Fitting a nanobody to a helix-turn-helix regulator

A tryptophan, the only one in the target, sits in a loop beside helices rich in alanine and glutamate. The target is a helix-turn-helix transcriptional regulator from Alphaproteobacteria, possibly just one domain of it, and the binder is a 125-residue nanobody. All structures and effects on binding here are computed rather than measured, and may be mistaken.

Target sequence: MELTQELCKAARGLKQWSVKELAEASGLSVDTLRSFESGRTKRLSVGNQNAAVTAFEAAGIEFIPENGGGAGVRFSERGVDGQ

Starting nanobody: QVQLVESGGGSVQAGGSLRLSCAASGYSLYDYWVGWFRQAPGKEREGVAALLAKLGATYYADSVKGRFTVSLDNAKNTVYLQMNSLKPEDTALYYCAATDKSIVHQLDPSKYDYWGQGTQVTVSA

Predicted starting complex, target first:
Amino acid sequence: MELTQELCKAARGLKQWSVKELAEASGLSVDTLRSFESGRTKRLSVGNQNAAVTAFEAAGIEFIPENGGGAGVRFSERGVDGQ
Amino acid sequence: QVQLVESGGGSVQAGGSLRLSCAASGYSLYDYWVGWFRQAPGKEREGVAALLAKLGATYYADSVKGRFTVSLDNAKNTVYLQMNSLKPEDTALYYCAATDKSIVHQLDPSKYDYWGQGTQVTVSA
């Protein structure tokens, strides 16, 4: 599954994270994330994409690939920690 | 300087549970990456779990996912590692570590600046 700028913004919205907070969680630079979300950089590198996705997953976000519907993002579990 | 003191280690039979504590003095761990690491005799130190409480971010090694949970009691400035369904291969000296730096590999021990002395966990078959 590819992390698009739209999915990244949506995931940040669910967490109410700033770009700086995503940078702190993922280890990516603020400039890298801003360039990606503004569209100046069309795609994150595989390594940077993995870092961002892993940070969101660590914070309770799940990415949903296309499977009969479009790609999406949601909270991974409601009121239940990693089982 | 951040000073970290681990406690809660001990001996338990396989399938049992232990809770490790990492208490900090001087600085709030809420803003720090806090990691749990372990080292078995003859092996390299490996990351077990990590937490950045202010962002609600947790990381776990694949070998402990679903069995271990890291958390912070902010009022006590103490990070816990709840270890359930323990296995003999979990036997190790467990360390907590902390850093206030941004890090890319949250389970990499070389990324952490402050370390406790370790607490022994022994799991018998």
């Amino acid at each position: 599954m590819e992390l698009t700028q739209e999915l990244c913004k949506a995931a940040r919205g669910l967490k109410q994270w700033s770009v700086k907070e995503l940078a702190e969680a993922s280890g990516l630079s603020v400039d890298t994330l801003r360039s990606f979300e503004s569209g100046r950089t069309k795609r994150l590198s595989v390594g940077n994409q993995n870092a961002a996705v892993t940070a969101f997953e660590a914070a309770g976000i799940e990415f949903i690939p296309e499977n009969g519907g479009g790609a999406g993002v949601r909270f991974s579990e409601r009121g239940v920690d990693g089982q | 300087q951040v000073q970290l003191v681990e406690s809660g280690g001990g001996s338990v039979q396989a399938g049992g549970s232990l809770r490790l504590s990492c208490a900090a003095s001087g600085y709030s761990l809420y803003d720090y990456w806090v990691g749990w690491f372990r080292q078995a005799p003859g092996k390299e130190r490996e990351g077990v779990a990590a937490l950045l409480a202010k962002l609600g971010a947790t990381y776990y090694a694949d070998s402990v996912k679903g069995r271990f949970t890291v958390s912070l009691d902010n009022a006590k400035n103490t990070v816990y590692l709840q270890m359930n369904s323990l296995k003999p291969e979990d036997t190790a000296l467990y360390y907590c570590a902390a850093t206030d730096k941004s890090i890319v590999h949250q389970l990499d021990p070389s990324k952490y600046d402050y370390w406790g002395q370790g607490t022994q966990v022994t799991v018998s078959a």

Numbering runs sequentially along each chain, with no antibody scheme. Each trial changes the best nanobody so far, called the template. The first template is the starting design, which cannot be placed reliably on the target.

Trial 1 puts isoleucine in place of Leu55 and lysine in place of Tyr59 in CDR2, with leucine in place of Ile103 in CDR3. The predicted strength of binding shrinks. Neither design has a dependable pose, so contacts cannot explain the difference.

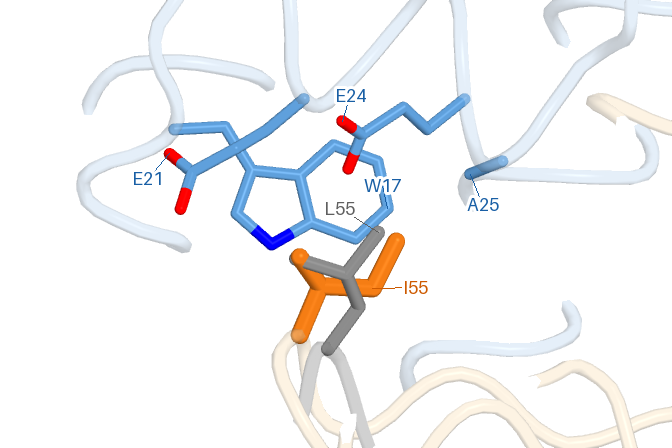
Isoleucine (orange) in place of Leu55 (gray), with target Trp17, Glu21, Glu24 and Ala25 in blue. The close-ups each come from a single predicted structure, whose polar contacts are dashed; the text counts only contacts that most of the models share.

In trial 2, the computed effect of tyrosine in place of Ile103 and isoleucine in place of Val104 is positive. A pose emerges, with Tyr103 lying against target Ala23, Glu24 and Gly27, and Ile104 grazing that glycine. A flat ring plausibly suits the exposed backbone there, though either change could be responsible. Both enter the template.

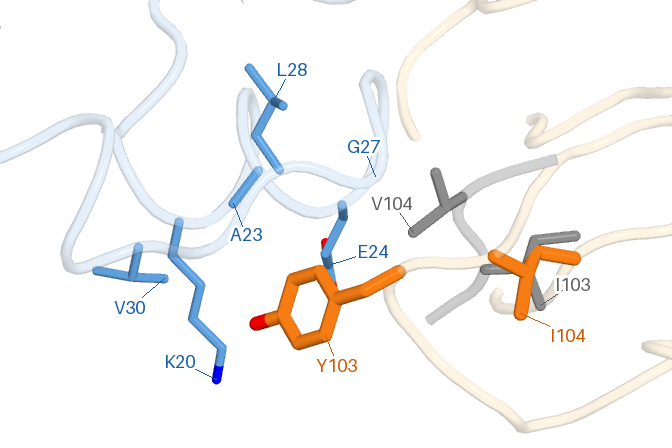
Tyr103 and Ile104, with the old binder overlaid on the new pose, near target Ala23, Glu24 and Gly27.

Trial 3 has isoleucine in place of both Ala57 and Thr58, and proline in place of Tyr103. The predicted verdict is a loss. In the template, Ala57 brushes target Ala58 and Ala59, and Thr58 makes a backbone-to-backbone hydrogen bond with target Ala58. The variant has no settled position. Added bulk may disturb that close approach, but the ring at 103 goes too.

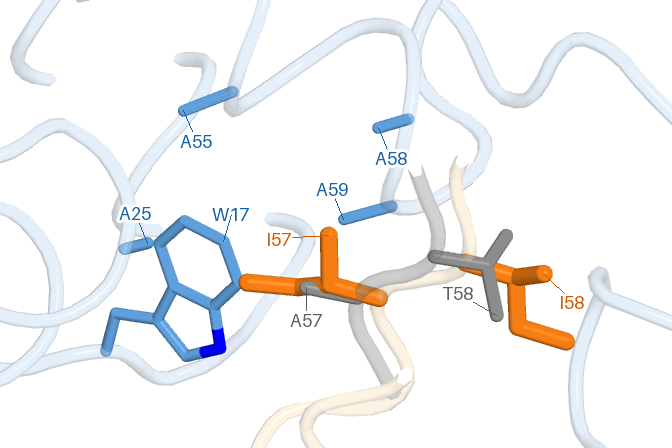
Isoleucines in place of Ala57 and Thr58, with target Trp17, Ala58 and Ala59.

In trial 4, tyrosine in place of Leu55, methionine in place of Tyr59 and valine in place of Ile104 greatly loosen the modelled grip. Leu55 rests against target Trp17, Glu21 and Ala25, while Tyr59 hydrogen-bonds to the backbone of target Ala25 and covers target Thr54 and Ala58. The variant cannot be placed with confidence. Methionine has no hydroxyl to offer, and a ring at 55 may crowd the tryptophan.

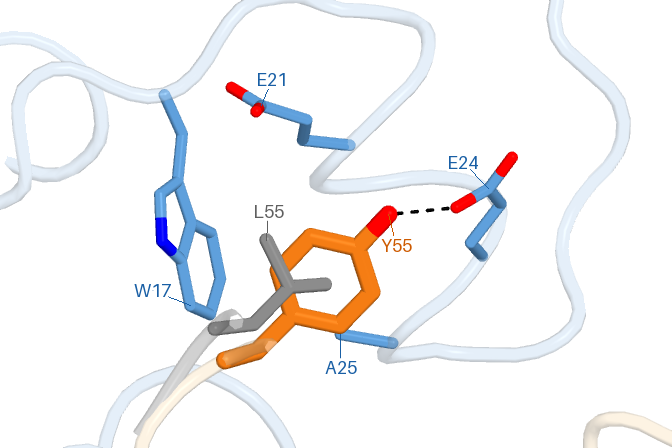
Tyrosine in place of Leu55, with target Trp17, Glu21 and Ala25.

With asparagine in place of Tyr59, the trial 5 variant is expected to associate less readily than the template. This change alone leaves the pose uncertain. Asparagine can donate a hydrogen bond, but is probably too short to reach target Ala25 while also covering target Thr54 and Ala58.

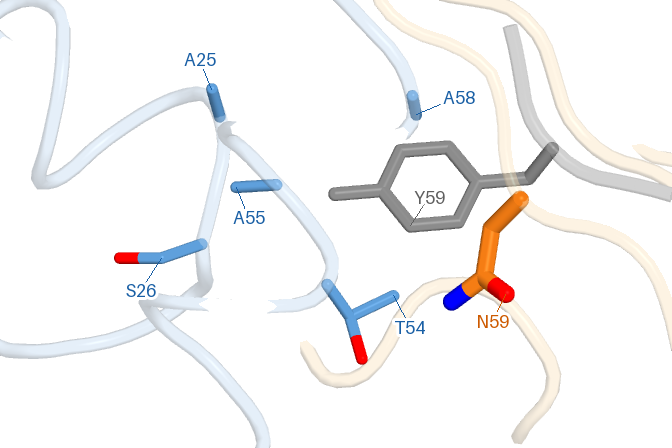
Asparagine in place of Tyr59, with target Ala25, Thr54 and Ala58.

For trial 6, with glutamine in place of Gly56 and serine in place of Tyr59, predicted binding weakens sharply. Gly56 skims target Ala58 and Ala59 in the template, and no clear pose survives the changes. Serine lacks the tyrosine's reach, and a side chain at 56 may also strain the loop.

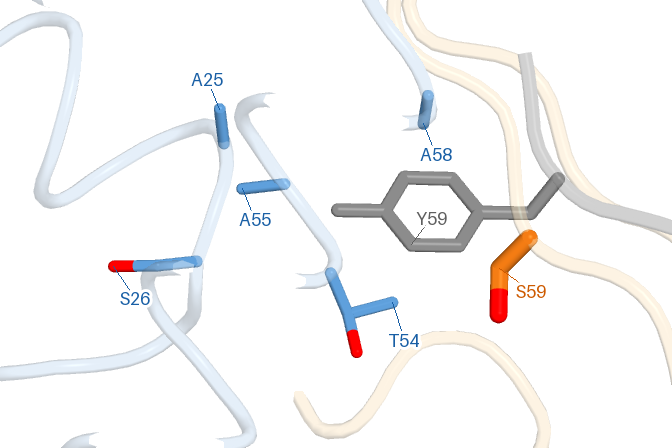
Serine in place of Tyr59, with target Ala25, Thr54 and Ala58.

In trial 7, aspartate in place of Ile104 has a negative effect on modelled binding. The isoleucine only just meets target Gly27, yet the variant has no reliable placement. So light a contact explains little, though a carboxylate may be costly to strip of water here.

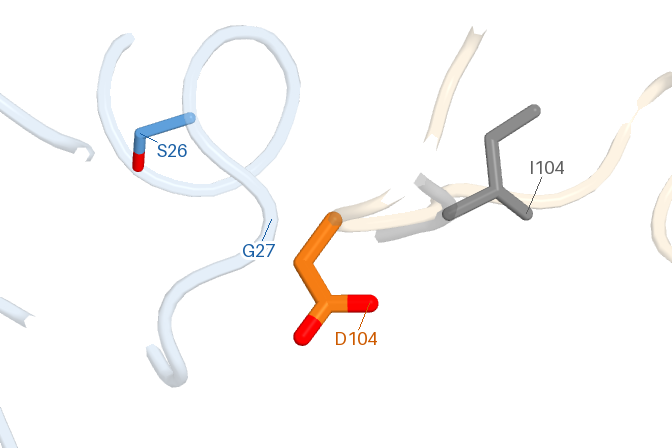
Aspartate in place of Ile104, overlaid on the earlier pose, with target Ser26 and Gly27.

Trial 8 puts valine in place of Ala57, and the computed verdict is a gain. Where alanine merely brushes target Ala58 and Ala59, valine nestles against target Trp17 and Ala58. Its extra methyl groups appear to fill a small hydrophobic gap. Val57 joins the template.

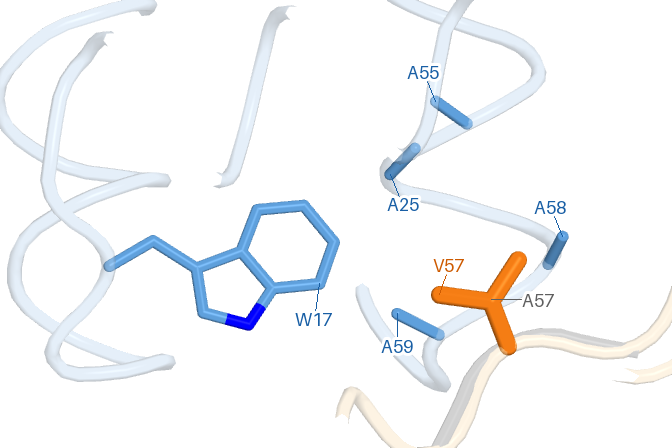
Valine in place of Ala57, with target Trp17, Ala58 and Ala59.

In trial 9, aspartate in place of Leu55, methionine in place of Gly56 and lysine in place of Tyr59 severely loosen the predicted grip. The template's Leu55 lies on target Trp17 and Glu21, and its Tyr59 now also reaches target Ala55. The variant finds no convincing pose. Charges probably suit this packing poorly, especially an acid beside target Glu21, though the changes cannot be separated.

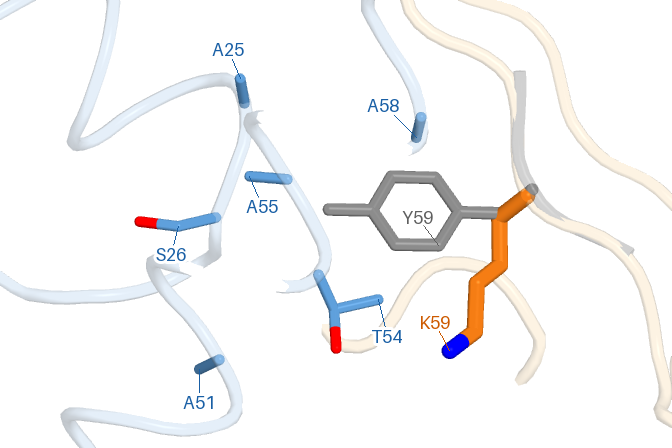
Lysine in place of Tyr59, overlaid on the earlier pose, with target Ala25, Thr54, Ala55 and Ala58.

Trial 10 combines valine in place of Trp33, tryptophan in place of Val57 and lysine in place of Tyr103, and is predicted to associate far less readily. In the template, Trp33 of CDR1 leans on target Ala25, and Tyr103 now extends to target Val30. The variant's position is unresolved. Valine may leave a hollow at 33, while tryptophan may overfill the space at 57.

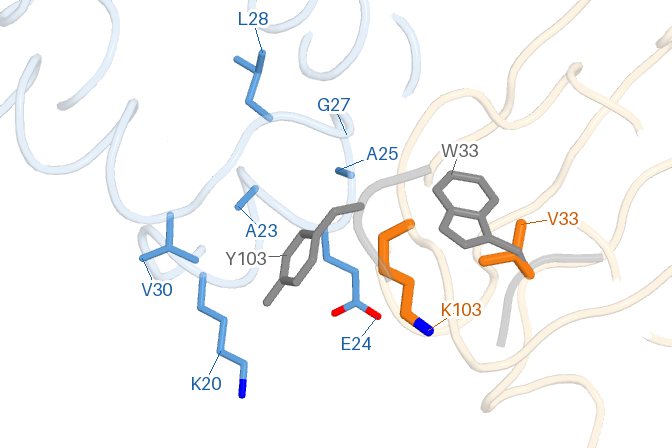
Lys103 and Val33, overlaid on the earlier pose, with target Glu24, Ala25, Gly27 and Val30.

With asparagine in place of Ile104 in trial 11, the expected strength of binding falls. Asparagine sits more snugly on target Gly27, but Tyr59 loses target Ala55 and Tyr103 loses target Val30, suggesting a small shift of the nanobody. Both polar replacements at 104 thus trail isoleucine.

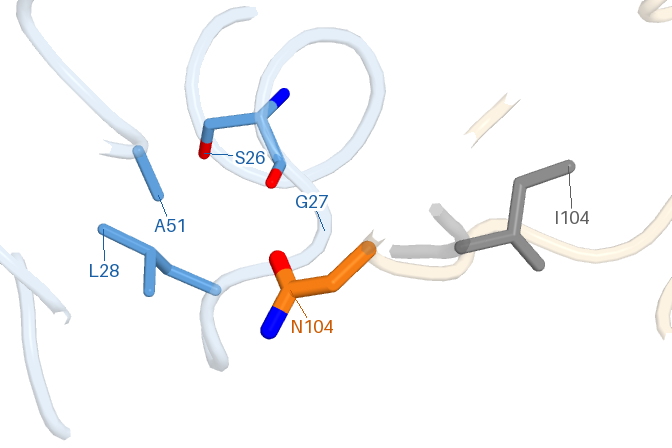
Asparagine in place of Ile104, old binder overlaid on the new pose, with target Ser26, Gly27 and Ala51.

In trial 12, the predicted effect of arginine in place of Lys54 and leucine in place of Tyr103 is roughly neutral. Arginine keeps the salt bridge to target Glu24. Leu103 only grazes target Ser26 and Gly27, while Leu55 gains contact with target Glu24. Either the ring at 103 is dispensable or its loss is offset. The template stays as it is.

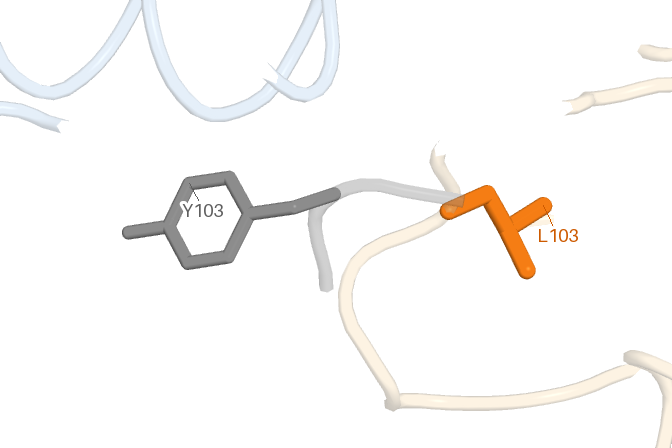
Leucine in place of Tyr103, old binder overlaid on the new pose.

Trial 13 brings methionine in place of Leu55, glutamate in place of Gly56 and proline in place of Ile104. The modelled verdict is a heavy loss. No trustworthy pose remains. Flexible methionine may fit target Trp17 less well, while removing glycine and adding proline could reshape both loops. Every Gly56 replacement has fared badly, though always alongside other changes.

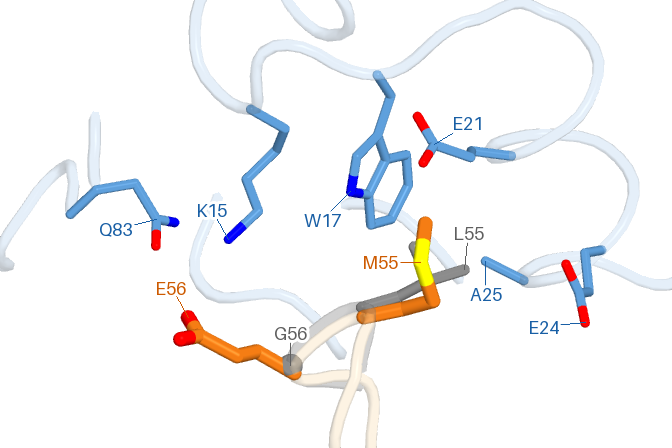
Met55 and Glu56, overlaid on the earlier pose, with target Lys15, Trp17, Glu21 and Gln83.

In trial 14, tyrosine in place of Trp33 and isoleucine in place of Tyr103 greatly weaken the computed grip. Tyr33 hydrogen-bonds to the backbone of target Glu24 and Ala25, and Ile103 just brushes target Ser26 and Gly27. Leu55 gains target Glu24 and Ile104 gains target Ala51, while Tyr59 loses target Ala55. Since trial 12 tolerates leucine at 103, suspicion falls on losing the broad indole over target Ala25, but neither change is tested alone.

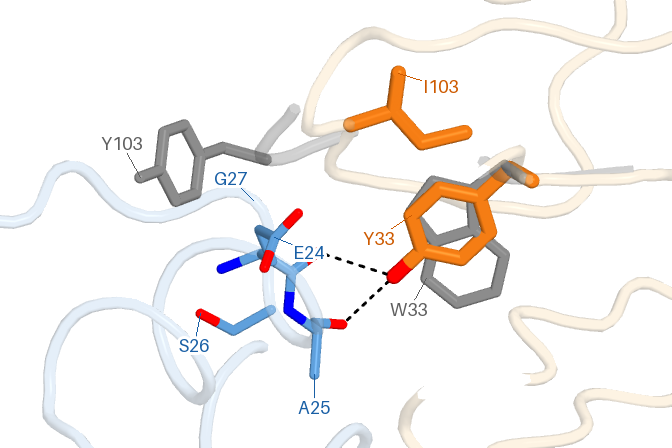
Ile103 and Tyr33, old binder overlaid on the new pose, with target Glu24, Ala25, Ser26 and Gly27.

Trial 15 carries proline in place of Tyr103, glutamate in place of Lys111 and lysine in place of Asp113, and is predicted to associate more readily than the template. Pro103 scarcely meets target Gly27, and positions 111 and 113 make no lasting target contact before or after. Binder Leu52 also loses target Glu24, and Tyr59 loses target Ala55. The contacts do not explain the gain, which might come from a stiffer CDR3 or its rearranged charges. All three changes are kept.

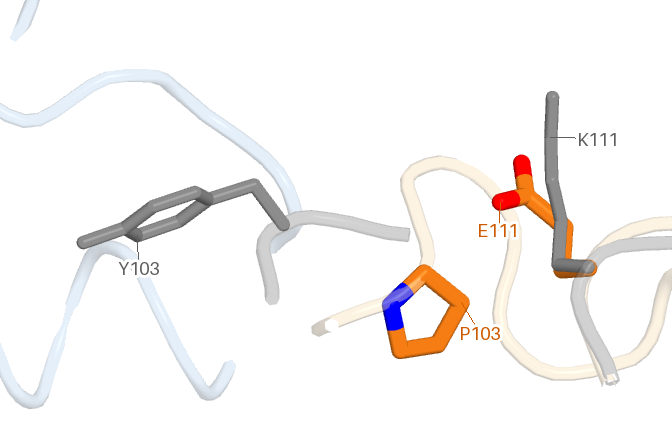
Pro103 and Glu111, old binder overlaid on the new pose.

With aspartate in place of Ser102 in trial 16, the predicted strength of binding drops steeply. Serine lightly touches target Glu24, whereas the variant cannot be positioned reliably. Repulsion between neighbouring carboxylates is a likely reason, and Ser102 stays.

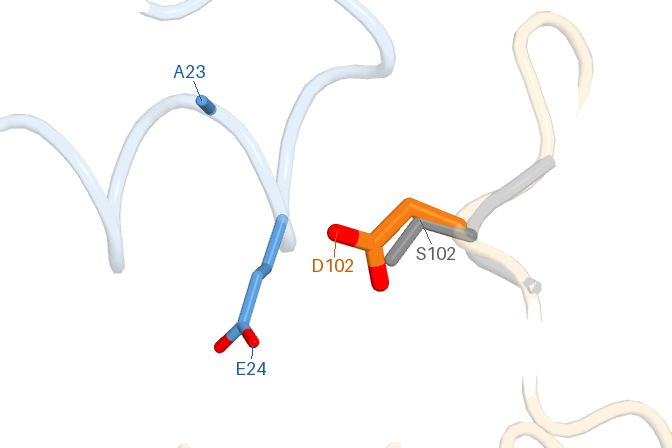
Aspartate in place of Ser102, overlaid on the earlier pose, with target Ala23 and Glu24.

The best design is that of trial 15, which differs from the start by Val57, Pro103, Ile104, Glu111 and Lys113. It is predicted to bind far better than the starting nanobody, with moderate confidence in its interface.

Final nanobody: QVQLVESGGGSVQAGGSLRLSCAASGYSLYDYWVGWFRQAPGKEREGVAALLAKLGVTYYADSVKGRFTVSLDNAKNTVYLQMNSLKPEDTALYYCAATDKSPIHQLDPSEYKYWGQGTQVTVSA

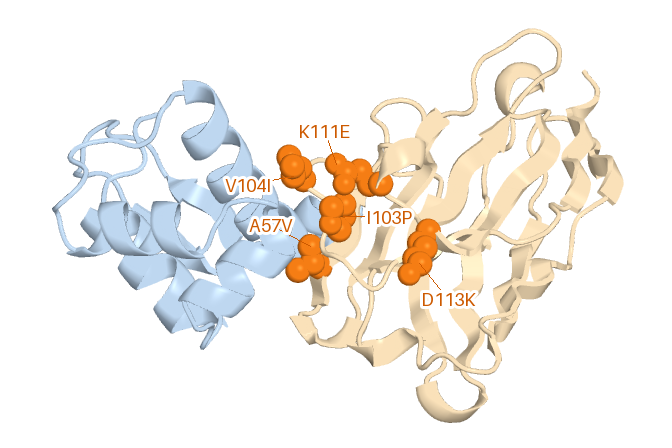
The final complex, target pale blue and binder pale orange, with side chains that differ from the start as orange spheres.

The predictions favor an interface carried mainly by CDR2. They support a positive side chain at 54 for target Glu24, leucine at 55 against target Trp17 and Glu21, and compact, hydrophobic valine at 57 against target Trp17 and Ala58. The backbone at 58 pairs with target Ala58, while tyrosine at 59 both bonds to target Ala25 and covers target Thr54 and Ala58. Of these, Val57 and Tyr59 have the backing of single changes. From the other loops, Trp33 covers target Ala25 and bonds to the backbone of target Glu24, and Gln106, never varied, bonds to the backbone of target Ala25 and Ser26. Position 103 need not be aromatic, and 104 does better with isoleucine than with aspartate or asparagine.

The predictions argue against an acid at 102 and against giving up the tyrosine at 59. Less certainly, since the changes came in groups, they also disfavor replacing Leu55 or Gly56, shrinking Trp33, or putting anything larger than valine at 57.